Researcher: The target is a DUF86 domain-containing protein from Enterococcus: MNEVIGCCQEIQRTIERFGDNPLLFQEDEDYQRSVRMCCIEIGEIFAYRLSDSFRYSLTECNWQQIIRMRHYLVHKENRRGYRRMDIWRFIHQDVPDLQKALEEKMRKEGERNFV

The starting design is a 63-residue minibinder: SSAFEELLRVYRERIINAEDDDEEEEIFFAVARSANRLGRVKEGTEVMDEAADERRERRARAQ

In silico complex, binder last:
């Protein structure tokens, strides 16, 4: 779980470093690559390294969209056609929602004092 | 400005009703460019984000 929060934080640092402006993202391939790498890693953890019960317990975020974004970014048929708009919206909507949901879940699990 | 507010209103409808995903993206960035000249990028993209969500909701229901 800390790995996912770390990726969310890296996305935020990337936005702060390159600029919180979709035009800058649209025009800068290094910005785009940095963001895509984090998005793919988050989606891979959710698709292959988390249990079904954990994913279904995350009701405060759209974890299916997290997995779909990875599929979108790595799929050969979409490499030319993926839209910068979709990635930009994802890192400003779904990623912050995910980070908040994970932080709340970890807080609650710490309060229950178990595994 | 009232000109920018009218642009947002018109382009919001164009995004909601766009049949072509490429057209939707083109409008999104056209608004971002106009908003950027006024230092209002976040306001502009917020409106366009809400419009894009509405577009997807309407198309999902139509299916």
């Amino acid at each position: 779980m800390n790995e996912v929060i770390g990726c969310c934080q890296e996305i935020q640092r990337t936005i702060e470093r390159f600029g919180d402006n979709p035009l800058l993202f649209q025009e800068d391939e290094d910005y785009q690559r940095s963001v895509r790498m984090c998005c793919i890693e988050i989606g891979e953890i959710f698709a292959y390294r988390l249990s079904d019960s954990f994913r279904y317990s995350l009701t405060e975020c759209n974890w299916q969209q997290i997995i779909r974004m990875r599929h979108y970014l790595v799929h050969k048929e979409n490499r030319r056609g993926y839209r910068r708009m979709d990635i930009w919206r994802f890192i400003h909507q779904d990623v912050p929602d995910l980070q908040k949901a994970l932080e709340e879940k970890m807080r609650k699990e710490g309060e229950r004092n178990f595994v | 400005s009232s000109a920018f507010e009218e642009l947002l209103r018109v382009y919001r409808e164009r995004i909601i009703n766009a049949e072509d995903d490429d057209e939707e993206e083109e409008i999104f960035f056209a608004v971002a460019r106009s908003a950027n000249r006024l230092g209002r990028v976040k306001e502009g993209t917020e409106v366009m984000d809400e419009a894009a969500d509405e577009r997807r909701e309407r198309r999902a229901r139509a299916q």

Where do they meet?

Modeller: The binder's second and third helices lie across two stretches of the target. One presents Asp20, Asn21, Pro22, Leu23 and Gln26; the other has Met85 amid the positively charged Arg83, Arg84 and Arg89. All structures and outcomes here are computed predictions, with no binding measured.

Researcher: What does p.Ala32Ile do? That helix 2 alanine rests against target Leu23.

Modeller: The candidate is predicted to bind far worse. No reliable pose emerges, so contacts cannot explain it, though the larger side chain may not fit this arrangement.

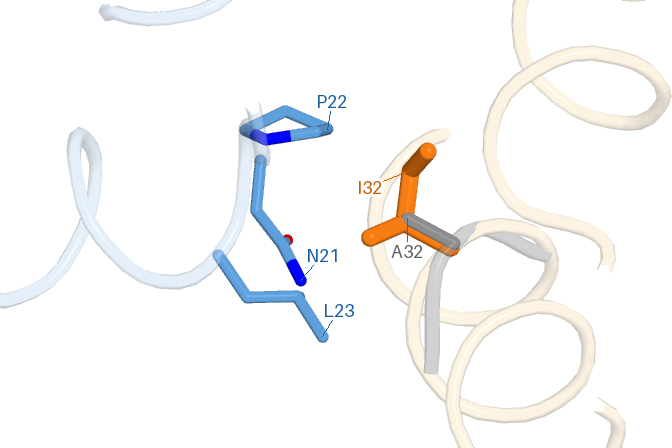
Mutation p.Ala32Ile overlaid on the earlier pose, with the old side chain gray, the new one orange, and target Asn21, Pro22 and Leu23 blue. Only one of the repeated predictions is pictured each time, with dashes for its possible hydrogen bonds; the text counts only contacts that most of the models share.

Researcher: And p.Glu25Gly/p.Phe28Ile/p.Phe29Met? All three touch target Met85. Glu25 also meets target Arg83 and hydrogen-bonds to the Arg84 and Met85 backbone, while Phe29 reaches target Pro22, Gln26 and Arg84.

Modeller: A large predicted loss, with no dependable placement. Removing two aromatic rings and a carboxylate probably strips the interface, but the blame cannot be divided.

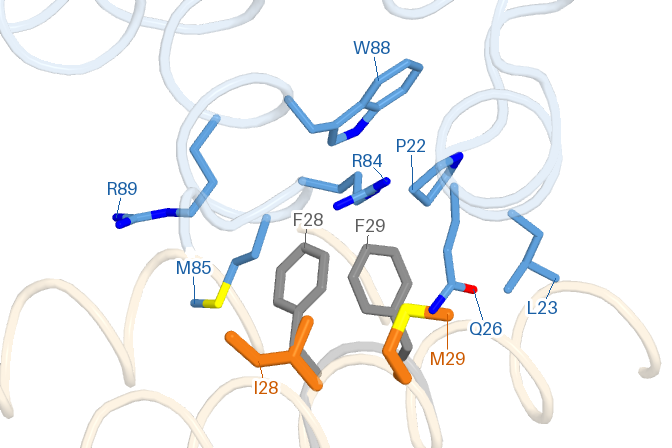
Mutations p.Phe28Ile/p.Phe29Met overlaid on the earlier pose, near target Pro22, Gln26, Arg84 and Met85.

Researcher: What about p.Glu25Asn alone, replacing the glutamate that holds the target backbone?

Modeller: It is predicted to bind much worse, and its position is uncertain. Asparagine is shorter and neutral, so it may fail to keep those hydrogen bonds.

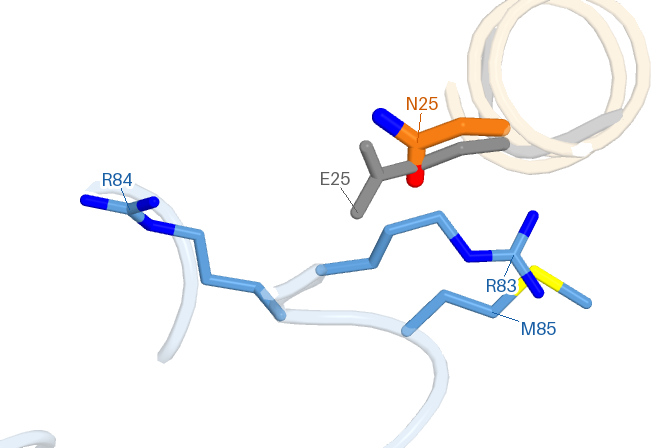
Mutation p.Glu25Asn overlaid on the earlier pose, beside target Arg83, Arg84 and Met85.

Researcher: And p.Phe28Met, where the ring leans on target Met85?

Modeller: The predicted loss is large, again without a trustworthy pose. A flexible hydrophobic chain seems a poor substitute for the broad, rigid ring.

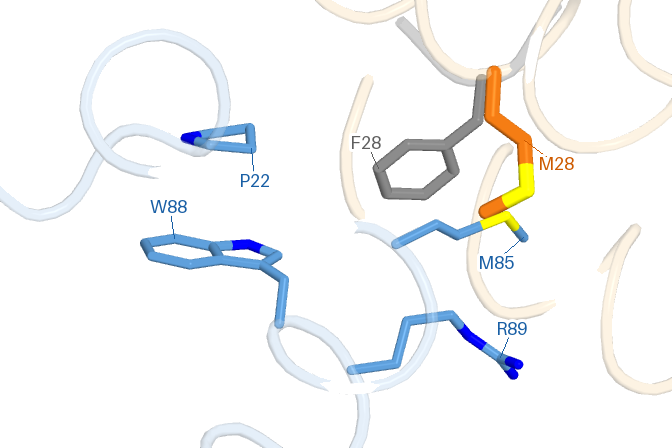
Mutation p.Phe28Met overlaid on the earlier pose, near target Pro22, Met85 and Trp88.

Researcher: Binder Glu24 forms a salt bridge with target Arg83 and touches Met85. What follows from p.Glu24Arg?

Modeller: It is predicted to bind worse. Arg24 keeps the Met85 contact and pairs with target Asp86. Target Arg83 picks up binder Asp22 but loses its backbone hydrogen bond with binder Asp21. The new pairings apparently do not compensate, and the starting design remains the current lead.

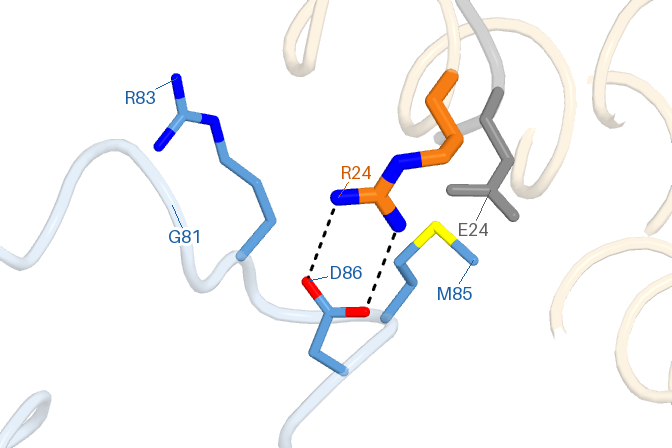
Mutation p.Glu24Arg with target Arg83, Met85 and Asp86.

Researcher: In helix 3, Asp49 lies against target Arg89, making a salt bridge and a backbone hydrogen bond. How does p.Asp49Met fare?

Modeller: It brings a predicted gain and becomes the current lead. Met49 lies along target Arg89 and His92, while binder Phe28, Val41 and Ala52 gain contacts with target Pro22, Asn21 and Arg89, respectively. Arginine has a hydrocarbon stem as well as a charge, and broader packing plausibly outweighs the lost salt bridge.

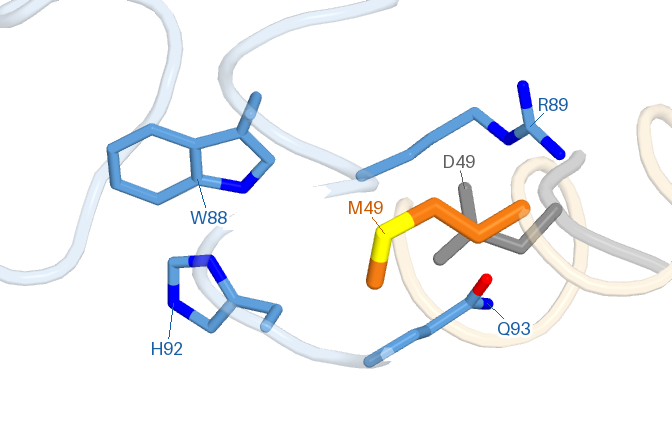
Mutation p.Asp49Met with target Trp88, Arg89, His92 and Gln93.

Researcher: Consider p.Val41Leu/p.Asp53Asn/p.Arg56Asp. Val41 touches target Asn21 and Pro22; Asp53 pairs with target Arg89 and hydrogen-bonds to Gln93; Arg56 pairs with target Asp86 but sits near Arg83 and Arg89.

Modeller: This candidate is predicted to bind better, so all three carry forward. Leu41 keeps the same neighbours, Asn53 hydrogen-bonds to target Arg89 and Gln93, and Asp56 forms a salt bridge with Arg89. Turning repulsion into attraction may help, though no mutation is isolated. Meanwhile, binder Phe28 leaves target Pro22, binder Asn36 loses its hydrogen bond to target Asn21, and binder Arg55 approaches the like-charged target Arg83.

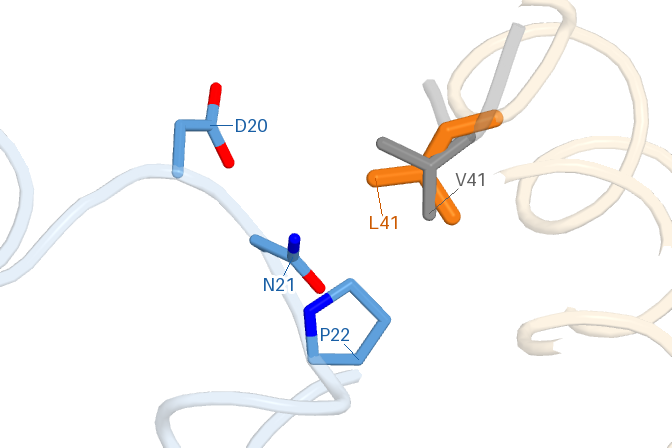
Mutation p.Val41Leu with target Asp20, Asn21 and Pro22.

Researcher: Binder Ala32 still touches target Leu23. What does p.Ala32Ile do in this background?

Modeller: Here it gives a predicted gain and joins the current lead. Ile32 covers both target Pro22 and Leu23, while binder Leu41 gives up Pro22. The same mutation was a large predicted loss earlier, so the helix 3 changes may let the interface accommodate its bulk.

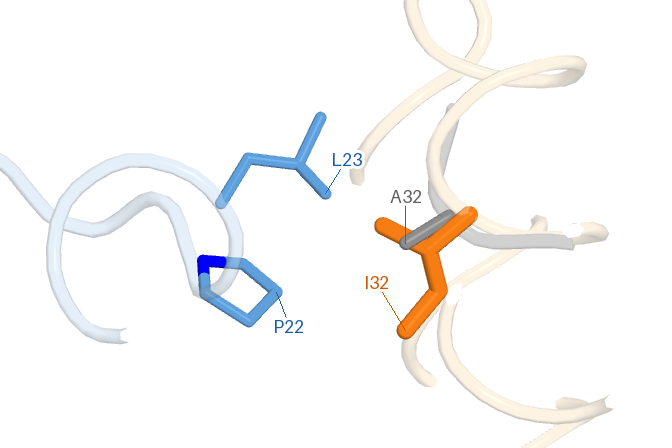
Mutation p.Ala32Ile with target Pro22 and Leu23.

Researcher: How about p.Phe29Asn/p.Arg33Ile/p.Met49Leu? Phe29 spans both target stretches, Arg33 touches target Leu23, and Met49 meets target Arg89 and His92.

Modeller: Predicted binding is far worse, with no reliable docked arrangement. Trading the bridging ring for a small polar group is a plausible cause, but the other mutations could contribute.

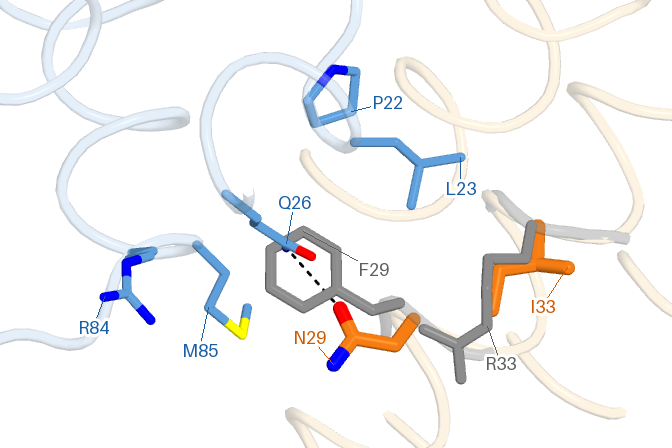
Mutations p.Phe29Asn/p.Arg33Ile with target Pro22, Leu23, Gln26, Arg84 and Met85.

Researcher: And p.Thr45Phe/p.Met49Trp/p.Asn53Gln? Thr45 touches target Pro22, Met49 lies on target Arg89 and His92, and Asn53 bonds to target Arg89 and Gln93.

Modeller: A large predicted loss. Phe45 contacts target Pro22, Met85, Trp88 and Arg89, and Trp49 meets Met85, Asp86 and Arg89, but Gln53 only grazes target Arg83 and Asp86. Binder Asp21 and Leu41 lose their holds on target Arg83 and Asn21. The big rings probably shift the binder, disturbing the existing fit.

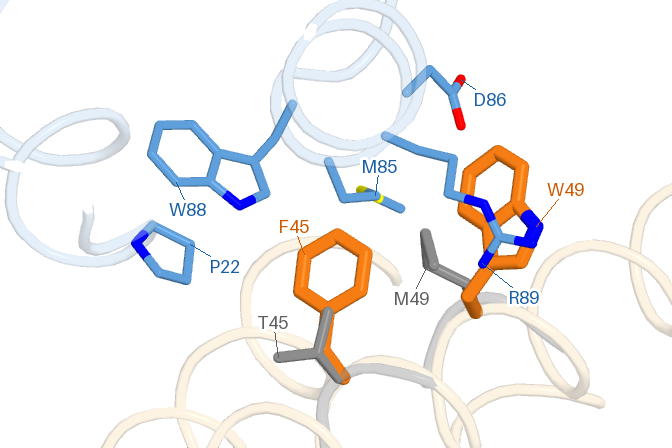
Mutations p.Thr45Phe/p.Met49Trp near target Pro22, Met85, Trp88 and Arg89, with the old binder overlaid on the new pose.

Researcher: Binder Leu41 rests on target Asn21. What about p.Leu41His?

Modeller: Predicted binding is essentially unchanged, so leucine stays. His41 keeps that contact and hydrogen-bonds to the target Asp20 backbone, and binder Asn36 regains its bond to target Asn21. These bonds may only repay the cost of displacing water.

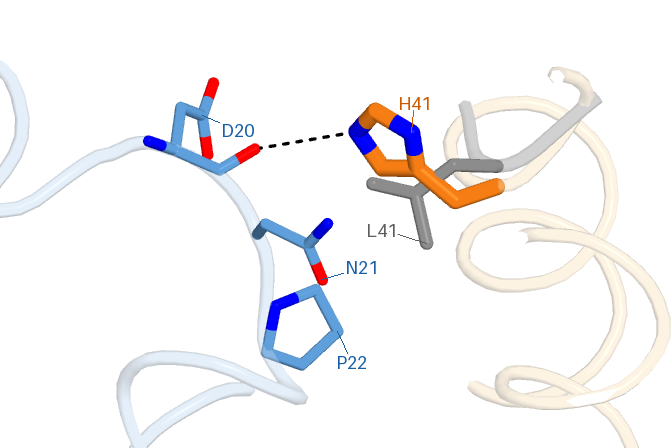
Mutation p.Leu41His with target Asp20, Asn21 and Pro22.

Researcher: And p.Ala52Ser, where alanine sits against target Arg89?

Modeller: That is predicted to bind worse. Ser52 still touches Arg89, so the contacts offer no explanation; serine's weaker preference for helices might matter.

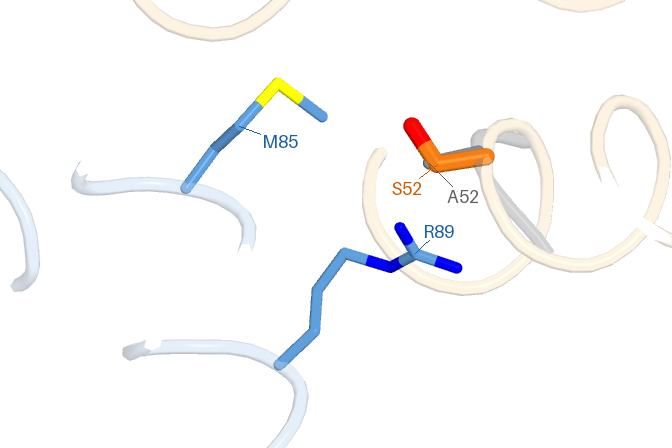
Mutation p.Ala52Ser with target Met85 and Arg89.

Researcher: Take p.Glu25Ala/p.Asn36Ser/p.Leu41Met. Glu25 touches target Arg83 and Met85 and bonds to the Arg84 backbone, Asn36 meets target Leu23, and Leu41 meets target Asn21.

Modeller: Together they cause a large predicted loss. Met41 keeps its contact, but Ala25 and Ser36 scarcely reach their partners, and binder Phe29 loses target Arg84. Shortening those two side chains probably loosens helix 2's grip, although their effects cannot be separated.

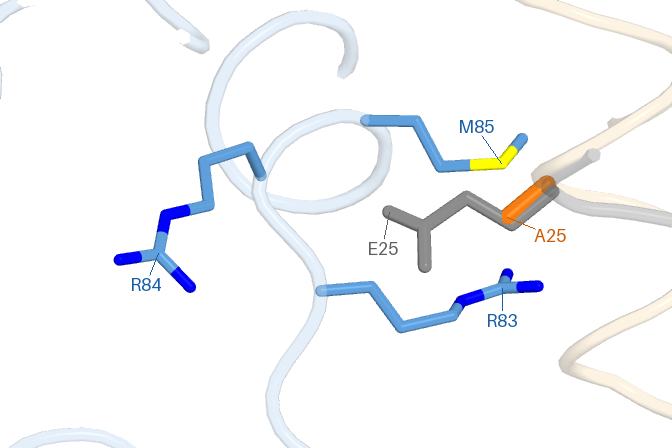
Mutation p.Glu25Ala with target Arg83, Arg84 and Met85.

Researcher: What does p.Glu24Asp do, given the glutamate's salt bridge to target Arg83 and contact with Met85?

Modeller: The candidate is predicted to bind far worse and cannot be placed with confidence. Aspartate keeps the charge but is one carbon shorter, suggesting that reach matters here.

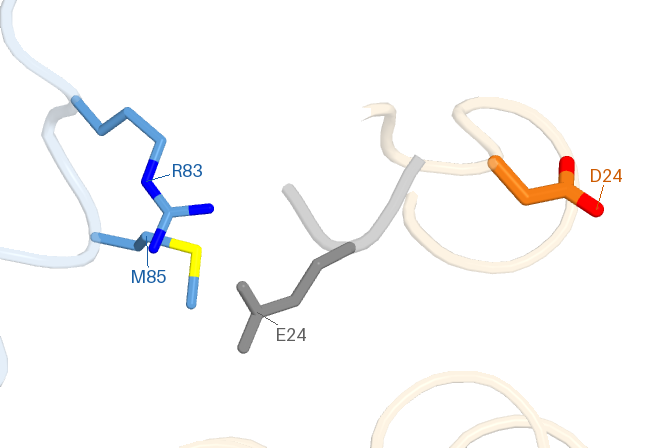
Mutation p.Glu24Asp overlaid on the earlier pose, beside target Arg83 and Met85.

Researcher: And p.Arg33Leu, at the arginine lying against target Leu23?

Modeller: There is no appreciable predicted change, and arginine stays. Leu33 makes the same contact, which suggests that either side chain's hydrocarbon portion suffices.

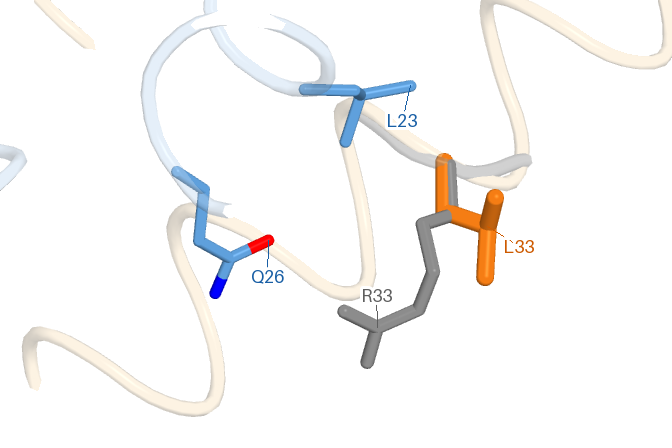
Mutation p.Arg33Leu with target Leu23 and Gln26.

Researcher: How about p.Glu25Asp, where glutamate touches target Arg83 and Met85 and bonds to the Arg84 backbone?

Modeller: A predicted loss. Asp25 retains both packing contacts but lacks the hydrogen bond, probably because it falls short. Its charge may explain why the loss is milder than with asparagine, though the backgrounds differ.

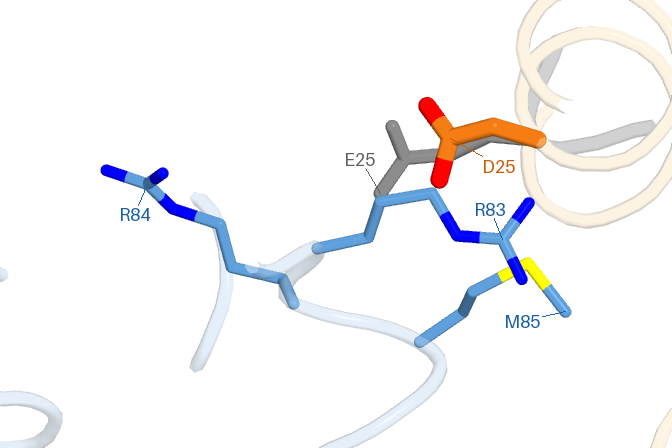
Mutation p.Glu25Asp with target Arg83, Arg84 and Met85.

Researcher: What of p.Phe28Met/p.Leu41Ile/p.Ala52Phe? The old residues touch target Met85, Asn21 and Arg89, respectively.

Modeller: It is predicted to bind much worse. Those contacts persist, Ile41 adds target Leu23, and Phe52 adds target Met85 and Asp86. However, binder Glu24 and Glu25 both lose Met85. The new ring may crowd them away, but p.Phe28Met alone was already damaging in the starting design.

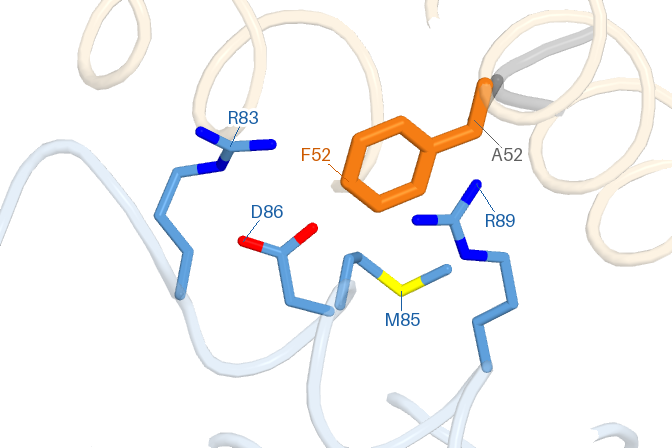
Mutation p.Ala52Phe with target Arg83, Met85, Asp86 and Arg89.

Researcher: Binder Asp56 has a salt bridge with target Arg89. What happens with p.Asp56Tyr?

Modeller: Predicted binding gets worse. Tyrosine finds no lasting partner on the target, so seemingly nothing replaces the charge pair.

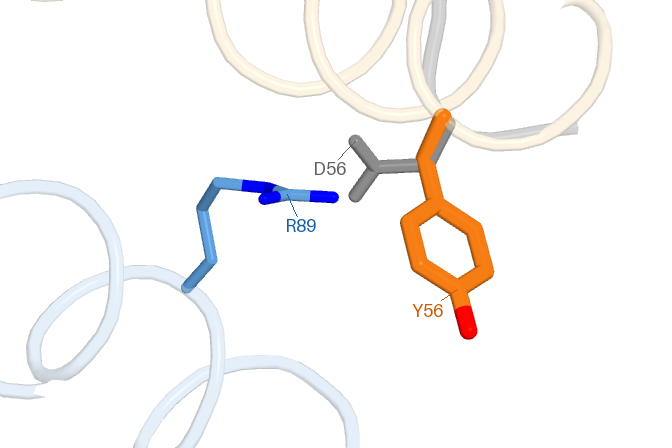
Mutation p.Asp56Tyr with target Arg89.

Researcher: And p.Asp56Arg, at that same salt bridge?

Modeller: The predicted loss is large. Arg56 puts positive charge beside target Arg89. With acidic ahead of neutral, and neutral ahead of basic, electrostatics probably governs this position.

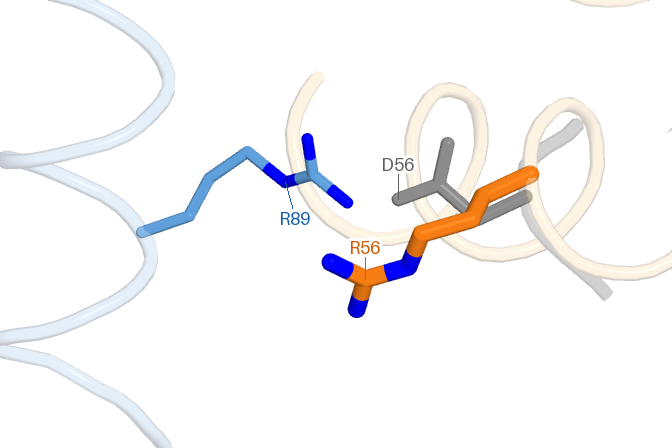
Mutation p.Asp56Arg with target Arg89.

Researcher: Which design comes out best overall?

Modeller: The current lead, carrying p.Ala32Ile/p.Val41Leu/p.Asp49Met/p.Asp53Asn/p.Arg56Asp. It is predicted to bind far better than the start, with a confidently modelled interface. Its sequence is: SSAFEELLRVYRERIINAEDDDEEEEIFFAVIRSANRLGRLKEGTEVMMEAANERDERRARAQ

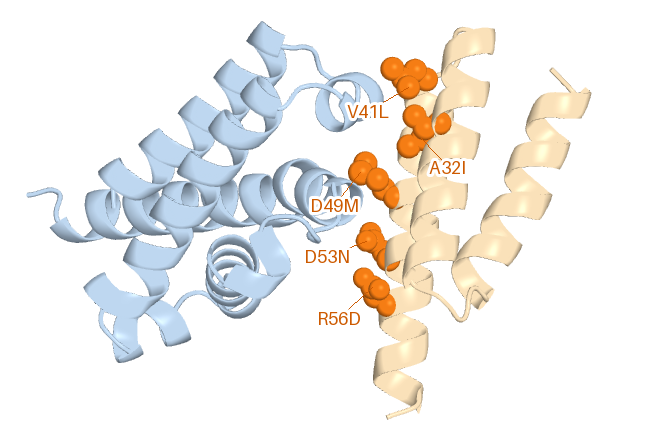
The whole final complex, with the target pale blue, the binder pale orange, and side chains that differ from the start as orange spheres.

Researcher: What does this target want from a binder?

Modeller: On binder helix 2, the predictions favor glutamates at 24 and 25, long enough to reach target Arg83 and the Arg84 backbone. They favor phenylalanines at 28 and 29 against target Met85, though 29 is never changed alone. Isoleucine at 32 suits target Pro22 and Leu23, but only with the revised helix 3.

On that helix, they favor surrounding target Arg89: methionine at 49 and alanine at 52 for packing, and aspartate at 56 for charge. Asparagine at 53 supplies hydrogen bonds, although its own contribution is not isolated. Binder positions 33 and 41 look more tolerant, accepting leucine and histidine, respectively.

The predictions argue against shortening either glutamate, placing positive charge at 24 or 56, giving up the ring at 28, or putting serine at 52. They also disfavor the combinations that bring large aromatics to 45, 49 or 52, where new contacts come at the expense of established ones.